# Shaping a nanobody against a Planctomycetota ABL domain-containing protein

A tryptophan offers its broad ring from a helix at this binding site, amid hydrophobic side chains and many acidic ones. It belongs to the target, an ABL domain-containing protein from Planctomycetota, shown here as what may be a single domain. The binder is a 117-residue nanobody. All structures and outcomes are computed rather than measured, so every statement about binding is a prediction.

Target sequence: MTSEFATAPCTPSRESESANIRGVRCDLLEDYVCFEYILLGDLSDLLEEPFDEETRKWMIAVLDALLDTLPQEQELKEKDGGYLSDVLETQPNWWAHVDQLRAEHDDLFMTLKVLRFDIENNDTESRAATEARLRLQDWMLSLQAHHRHETRLIQSALIFEVGGGD

Starting nanobody: EVQLVESGGGLVQPGGSLRLSCVGSGRLSFVIYMGWYRQAPGQEPEFLARITSAGRTAYADSVKGRFTISRDLAKSTVYLQMDYLKPEDTAVYYCNARVAGSRSEAWGQGTQVTVSS

Backbone model:
């Protein structure tokens, strides 16, 4: 029994060529977003399981992958041809909204670093590990809310300007 | 599913070098990390090195400075460069991968490295 893809709805493509023009970078971003989605599913499952040394090691691996993936997603969103860059070109008055999204991302990233450290450096039965796991649940909800905020901003900017063509 | 095949093992004199290769097949886009372990007869497997999808590396203290993990994404291959080999490095070397969305690790069949004069 083999599946080249995990259980997530995302279907990873072959590696994208990042040297191509604006818009083509979407394939690379989609790969990172799919990876994040699957990682969040893994984290959710791990948080529902008894916390022991095996679960801790797997959780740390998942958190490290998230810490690697989230900045790369953000970079692709903000570079020329990325959709946050496109929002600012389309709606210059929205720079404060884009700055708010950047601040949200930075806060989420720093929080994840702290929680990853706490998961690694506390006994699995400790109160500190239990609190870190509860804060990870809150962090996941905040990340999802952040992505919804991004989507609504992008949709508003692009749908409003569809006839104008940016 | 990911499948892994190691190669590059063999006999080498103390102080010598070897480069192991691990070729992956299947969909590698969701691999969280790939890594290397070794196992001498009658002993538990020993972690050696790991490289993440973003290229971040980690090493066991026993091999830090002598072993280097790297990858070639175009060839779906992970390498372990082993320098200044010692007789205690004699073992079967295994490649593994941890894949998102699955609780199991993929393991290669192993390749023998023997360090002796």
């Amino acid at each position: 029994m083999t599946s080249e893809f995990a259980t997530a709805p995302c279907t990873p493509s072959r590696e994208s060529e990042s040297a191509n023009i604006r818009g083509v970078r979407c394939d690379l971003l989609e790969d990172y977003v799919c990876f994040e989605y699957i990682l969040l599913g893994d984290l959710s499952d791990l948080l529902e399981e008894p916390f022991d040394e095996e679960t801790r090691k797997w959780m740390i691996a998942v958190l490290d992958a998230l810490l690697d993936t989230l900045p790369q997603e953000q970079e692709l969103k903000e570079k020329d041809g990325g959709y946050l860059s496109d929002v600012l070109e389309t709606q210059p008055n929205w720079w404060a909204h884009v700055d708010q999204l950047r601040a949200e991302h930075d806060d989420l990233f720093m929080t994840l670093k702290v929680l990853r450290f706490d998961i690694e450096n506390n006994d699995t039965e400790s109160r500190a590990a239990t609190e870190a796991r509860l804060r990870l649940q809150d962090w996941m909800l905040s990340l999802q809310a952040h992505h919804r905020h991004e989507t609504r901003l992008i949709q508003s900017a692009l749908i409003f300007e569809v006839g104008g063509g940016d | 599913e990911v499948q892994l095949v190691e190669s590059g093992g063999g006999l080498v004199q103390p102080g010598g070098s070897l480069r192991l290769s691990c070729v992956g097949s299947g969909r590698l886009s969701f691999v969280i990390y790939m890594g290397w372990y070794r196992q001498a007869p009658g002993q538990e497997p020993e972690f050696l090195a790991r490289i993440t999808s973003a290229g971040r590396t980690a090493y066991a203290d026993s091999v830090k400075g002598r072993f280097t993990i790297s990858r070639d994404l175009a060839k779906s291959t992970v390498y372990l460069q082993m320098d200044y080999l010692k007789p205690e490095d004699t073992a079967v070397y295994y490649c593994n991968a941890r894949v998102a969305g699955s609780r199991s690790e993929a393991w290669g069949q192993g390749t023998q490295v023997t360090v002796s004069s």

Residues are numbered sequentially along each chain, without an antibody numbering scheme. Each step makes substitutions in the nanobody and is compared with the baseline, the best design up to that point.

## Step 1: p.Ala54Ser

With p.Ala54Ser in CDR2, predicted binding is essentially unchanged. Alanine rests against target Asp68, and serine keeps that contact while adding a hydrogen bond. Binder Arg56 also comes to lie against target Asp64. The new bond may merely repay the cost of taking polar groups out of water. The starting design remains the baseline.

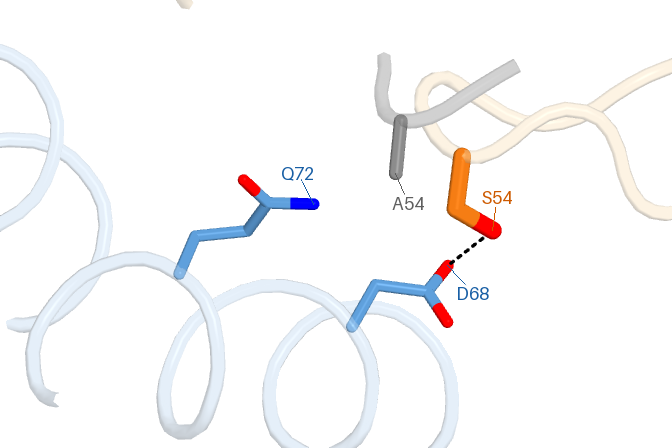
p.Ala54Ser beside target Asp68 and Gln72, with the old side chain gray, the new one orange and target residues blue. Each close-up shows one of several predicted models, with close polar atoms joined by dashes; the text goes by what most predictions agree on, which may be fewer bonds.

## Step 2: p.Phe30Leu

The CDR1 substitution p.Phe30Leu is predicted to improve binding. Phenylalanine touches target Pro12, Cys34, Phe35 and Ile38. Leucine keeps only Phe35 and Ile38, while binder Ile32 gains target Ala65. A smaller hydrophobic side chain may let the loop settle more comfortably, despite having fewer partners. Leu30 joins the baseline.

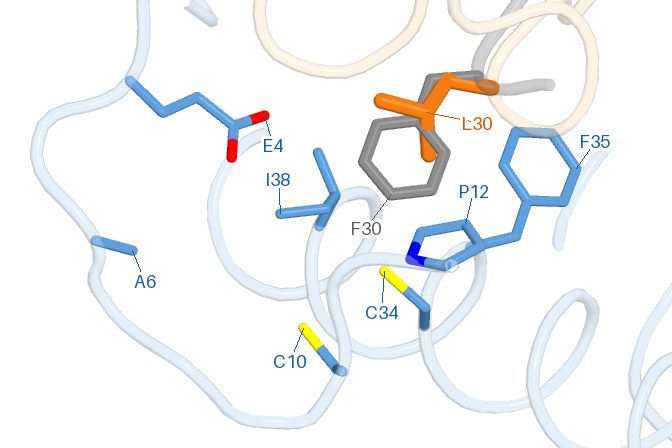
p.Phe30Leu among target residues including Pro12, Cys34, Phe35 and Ile38.

## Step 3: p.Gly101Ser

The design carrying p.Gly101Ser ranks far worse and is dropped. This CDR3 glycine hydrogen-bonds through its backbone to target Asp42, and the serine variant has no reliable bound arrangement. Glycine fits tight spaces and adopts backbone angles that other residues resist, and either property could matter here.

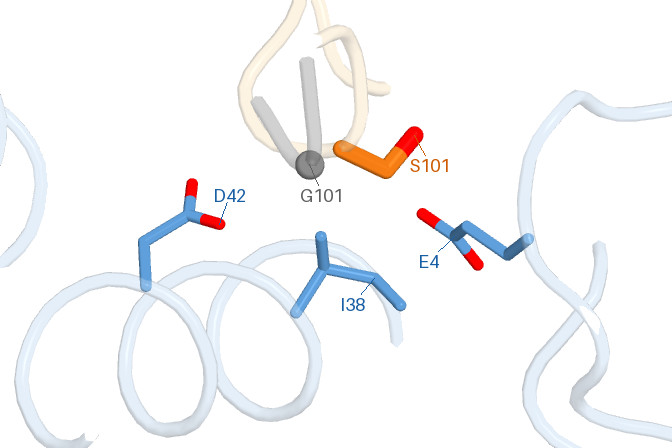
p.Gly101Ser laid onto the earlier design's pose, near target Glu4, Ile38 and Asp42.

## Step 4: p.Arg103Pro

Predicted binding is sharply reduced by p.Arg103Pro, also in CDR3. Arginine forms a salt bridge with target Glu49 and lies against target Trp58. With proline, the nanobody cannot be placed with confidence. Proline lacks both the charge and the reach, and it constrains the backbone too. The baseline keeps Arg103.

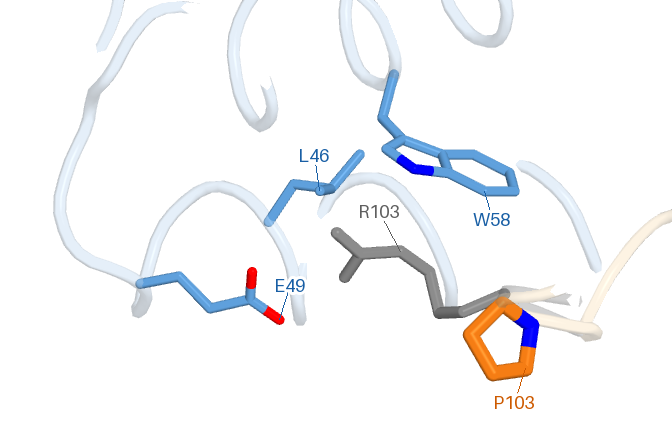
p.Arg103Pro laid onto the earlier design's pose, with target Leu46, Glu49 and Trp58.

## Step 5: p.Leu30Ile/p.Arg103Tyr

Together, p.Leu30Ile/p.Arg103Tyr rank far worse, and no dependable pose emerges. Tyrosine could in principle lie against target Trp58, but it cannot replace arginine's salt bridge to target Glu49. Isoleucine brings a branch close to the backbone where leucine meets target Phe35 and Ile38. Either substitution could be responsible, and neither is kept.

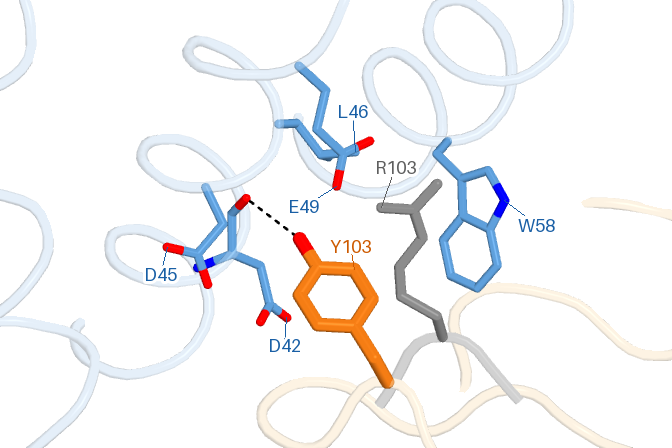
p.Arg103Tyr with target Asp42, Asp45, Leu46, Glu49 and Trp58.

## Step 6: p.Leu30Tyr/p.Ile32Asp

The CDR1 pair p.Leu30Tyr/p.Ile32Asp is predicted to impair binding severely. In the baseline, these two positions cover target Phe35, Ile38, Leu39 and Ala65, whereas the variant's placement is uncertain. A carboxylate on this hydrophobic patch is a plausible cause, although the bulkier tyrosine may contribute. Both are discarded.

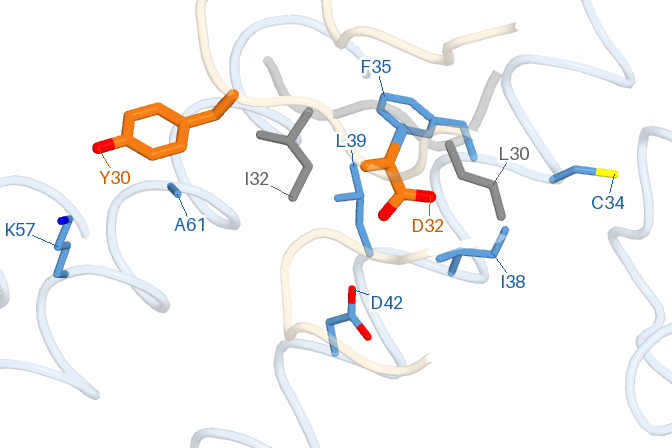
p.Leu30Tyr/p.Ile32Asp near target residues including Phe35, Ile38, Leu39 and Ala61.

## Step 7: p.Leu30Asp

On its own, p.Leu30Asp greatly reduces predicted binding. Leucine's contacts with target Phe35 and Ile38 give way to a model with no trustworthy pose. Aspartate resembles leucine in outline but is charged, which suggests that this spot needs hydrophobic character, as both leucine and phenylalanine provide. Leu30 stays.

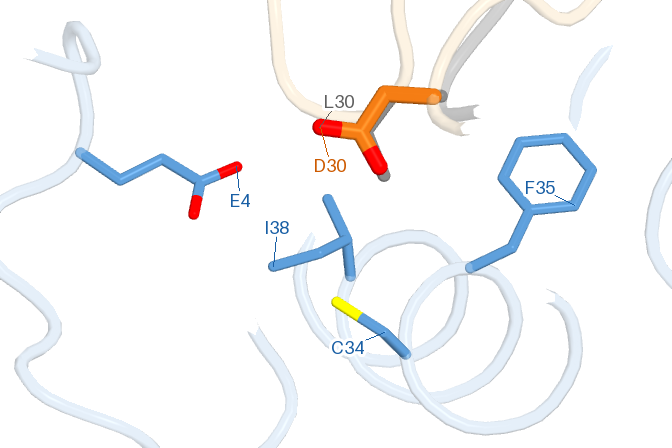
p.Leu30Asp laid onto the earlier design's pose, with target Glu4, Cys34, Phe35 and Ile38.

## Step 8: p.Ala100Pro

With p.Ala100Pro in CDR3, the design ranks far worse. Alanine nestles against target Phe35, Ile38 and Leu39, while the proline variant finds no convincing position. Proline's ring may crowd this patch or distort the backbone beside binder Gly101, which bonds to target Asp42. Alanine is retained.

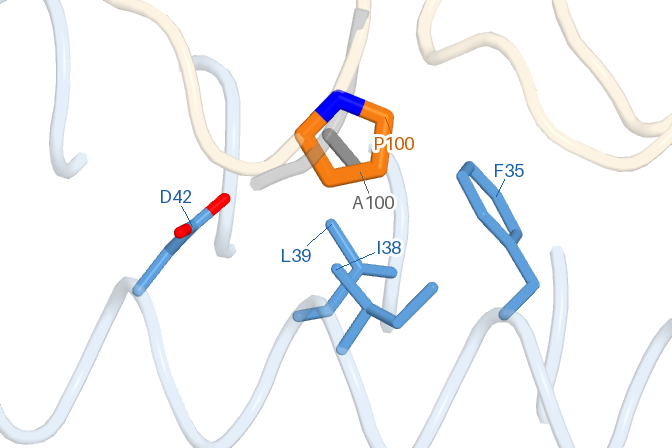
p.Ala100Pro beside target Phe35, Ile38, Leu39 and Asp42.

## Step 9: p.Ser102Tyr

The CDR3 substitution p.Ser102Tyr is predicted to impair binding. Serine only grazes target Trp58, and with tyrosine the pose becomes unreliable. So slight a contact does not explain the loss, though a large ring might disturb the loop's shape. The baseline stands.

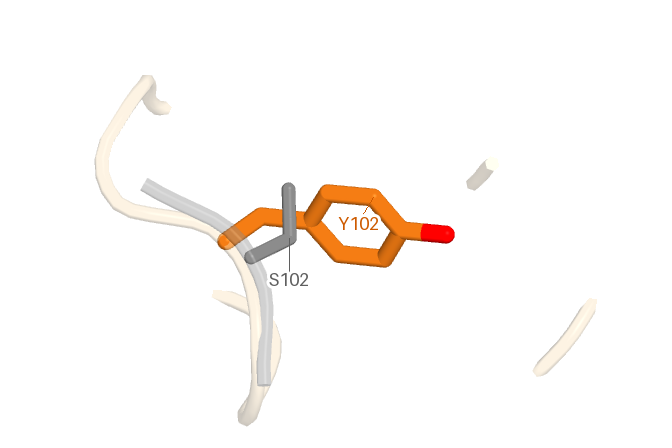
p.Ser102Tyr, with no target residue close enough to be drawn.

## Step 10: p.Tyr33Thr/p.Ser104Thr

Predicted binding is improved by p.Tyr33Thr/p.Ser104Thr. In CDR1, Tyr33 has no consistent target partner, and its replacement just brushes target Ala61. In CDR3, position 104 grazes target Trp58 both before and after.

The larger changes lie elsewhere, because the nanobody shifts. Binder Ile32 trades target Leu39 for Val62, binder Arg56 hydrogen-bonds to the backbone of target Asp64, and binder Arg103 gains contact with target Asp42. The benefit may come from this reseating, but it cannot be assigned to either threonine alone. Both enter the baseline.

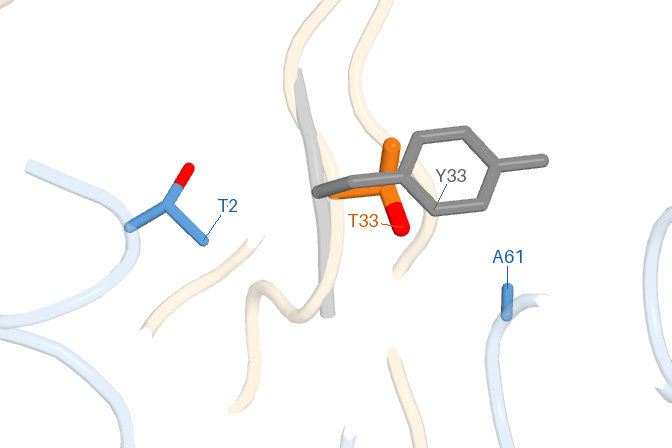
p.Tyr33Thr near target Thr2 and Ala61, with the old binder laid onto the new pose.

## Step 11: p.Arg98Leu

The design with p.Arg98Leu in CDR3 ranks better and becomes the baseline. Arginine lies against target Trp58, and leucine contacts both Trp58 and Lys57. Binder Glu105 also gains a salt bridge to that lysine. Removing a positive charge near Lys57 while keeping a nonpolar surface for the tryptophan plausibly helps. The gain comes even though binder Arg56 loses its hydrogen bond to the target backbone and approaches the like-charged target Arg116.

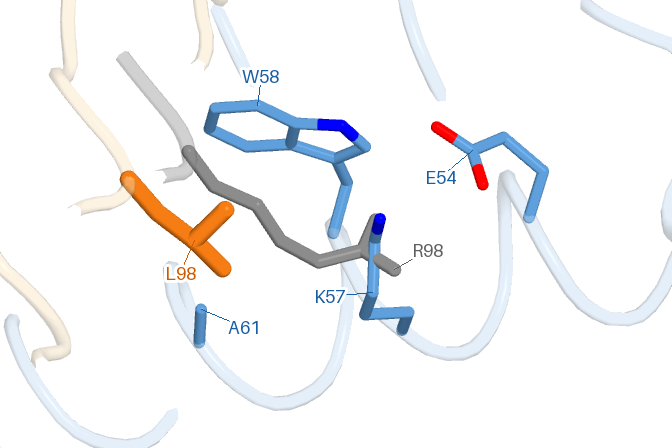
p.Arg98Leu with target Glu54, Lys57, Trp58 and Ala61.

## Step 12: p.Leu98Ile/p.Val99Ile

Predicted binding is greatly reduced with p.Leu98Ile/p.Val99Ile. Ile98 keeps target Trp58 but exchanges Lys57 for Ala61, and position 99 still only skims Trp58. The pose moves, bringing binder Glu105 onto Trp58. Binder Arg50 loses its salt bridge to target Glu120, and binder Thr52 leaves target Asp64. Modest changes in shape thus seem to unsettle distant contacts, though their separate effects are unknown. Neither is carried forward.

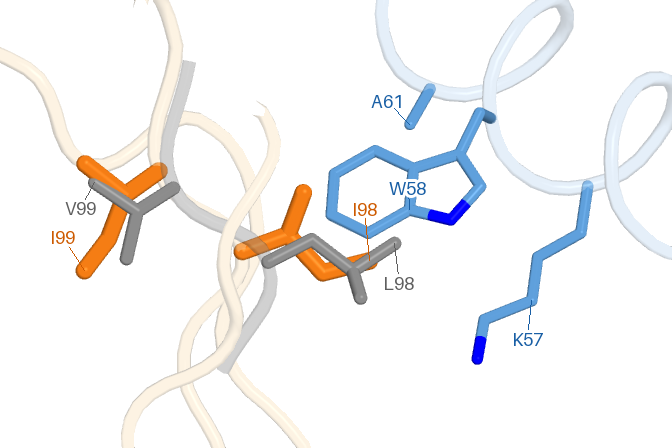
p.Leu98Ile/p.Val99Ile beside target Lys57, Trp58 and Ala61.

## Step 13: p.Arg56Lys/p.Leu98Val

The combination p.Arg56Lys/p.Leu98Val ranks far worse and is set aside. In CDR2, Arg56 forms a salt bridge with target Asp64, whereas lysine pairs with target Asp68. Val98 reaches target Trp58 but no longer Lys57. As the nanobody shifts, binder Leu30 and Ile32 both lose target Phe35, and Ile32 also loses target Ala61. This loosening of hydrophobic contacts may account for the drop.

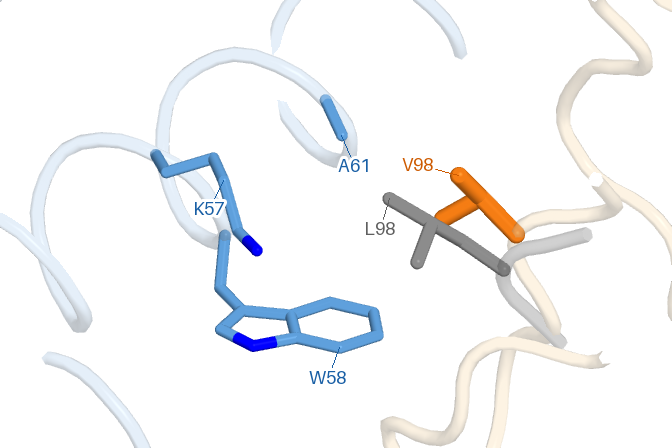
p.Leu98Val with target Lys57, Trp58 and Ala61.

## Step 14: p.Ser53Asn/p.Arg56Lys

In CDR2, p.Ser53Asn/p.Arg56Lys is predicted to improve binding. Ser53 lightly touches target Arg22, Ala65 and Asp68, and asparagine brushes only Asp68. Lys56 preserves the salt bridge to target Asp64 without arginine's close approach to target Arg116, and binder Leu30 gains packing against target Ile38. Reduced repulsion is a reasonable explanation, although asparagine may share the credit. Both substitutions join the baseline.

Lysine's acceptability here points toward Val98 as the trouble in step 13. That remains an inference, since position 53 also differs.

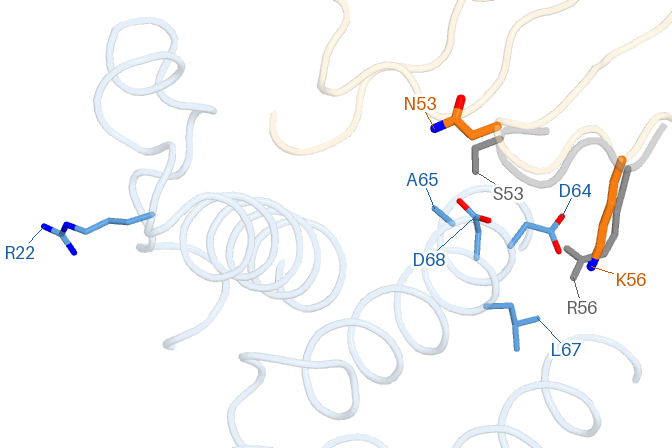
p.Ser53Asn/p.Arg56Lys among target Arg22, Asp64, Ala65, Leu67 and Asp68.

## Step 15: p.Ile32Phe/p.Thr33Gly

With p.Ile32Phe/p.Thr33Gly in CDR1, the design ranks far worse. Phenylalanine keeps isoleucine's target partners, Phe35, Ala61, Val62 and Ala65, and adds Leu39 and Trp58. Glycine gives up threonine's faint contact with Ala61. Binder Glu105 gains target Trp58, while binder Leu30 loses target Ile38. The added contacts do not explain the outcome, but the ring may crowd the patch, or glycine may loosen the loop. The baseline is unchanged.

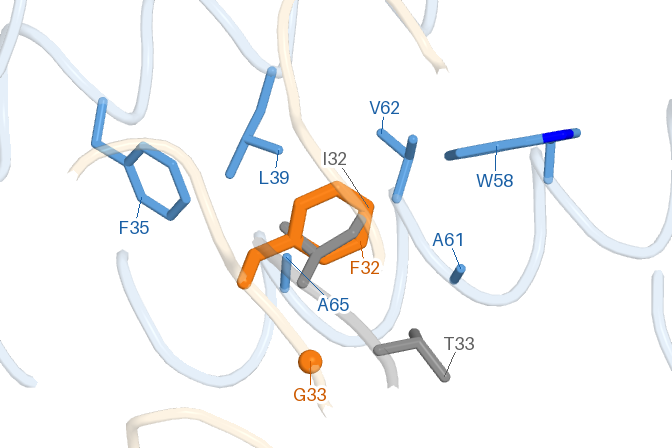
p.Ile32Phe/p.Thr33Gly near target Phe35, Leu39, Trp58, Ala61, Val62 and Ala65.

## The resulting design

The best design is the one from step 14, carrying p.Phe30Leu/p.Tyr33Thr/p.Ser53Asn/p.Arg56Lys/p.Arg98Leu/p.Ser104Thr. It ranks far better than the start, and its interface is modelled with confidence.

Final nanobody: EVQLVESGGGLVQPGGSLRLSCVGSGRLSLVITMGWYRQAPGQEPEFLARITNAGKTAYADSVKGRFTISRDLAKSTVYLQMDYLKPEDTAVYYCNALVAGSRTEAWGQGTQVTVSS

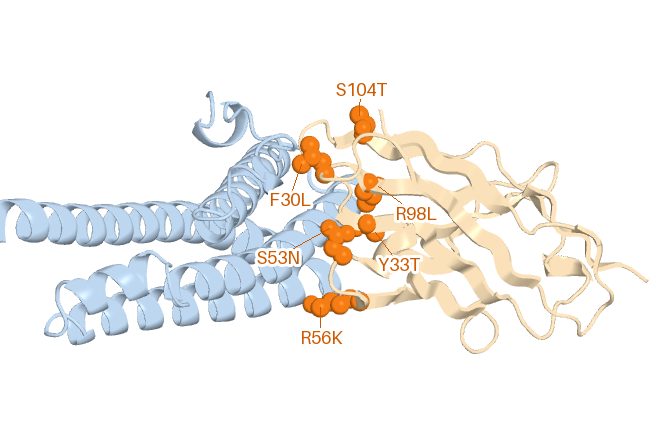
The whole final complex, with the target pale blue, the binder pale orange and side chains that differ from the start as orange spheres.

## What this target wants from a binder

The predictions favor medium-sized aliphatic side chains on the hydrophobic patch. Binder Leu30 covers target Phe35 and Ile38, while binder Ile32 covers target Phe35, Ala61, Val62 and Ala65. Target Trp58 is met by binder Leu98 and Arg103.

Around this core, they favor complementary charges. Binder Arg103 pairs with target Glu49 and also lies along target Asp42 and Leu46. Binder Lys56 pairs with target Asp64, and binder Glu105 with target Lys57, despite sitting near target Glu54. Small residues complete the fit: binder Gly101 offers its backbone to target Asp42, and binder Thr52 and Ala54 rest on target Asp64 and Asp68, respectively.

In the binder, the predictions argue against aspartate at 30, proline at 100 or 103, even a small serine side chain at 101, and tyrosine at 102. Isoleucine or valine at 98 and aspartate or phenylalanine at 32 are also suspect, though each appears only alongside another substitution. Overall, the predictions favor side chains that let the loops sit well together over those that simply touch more of the target.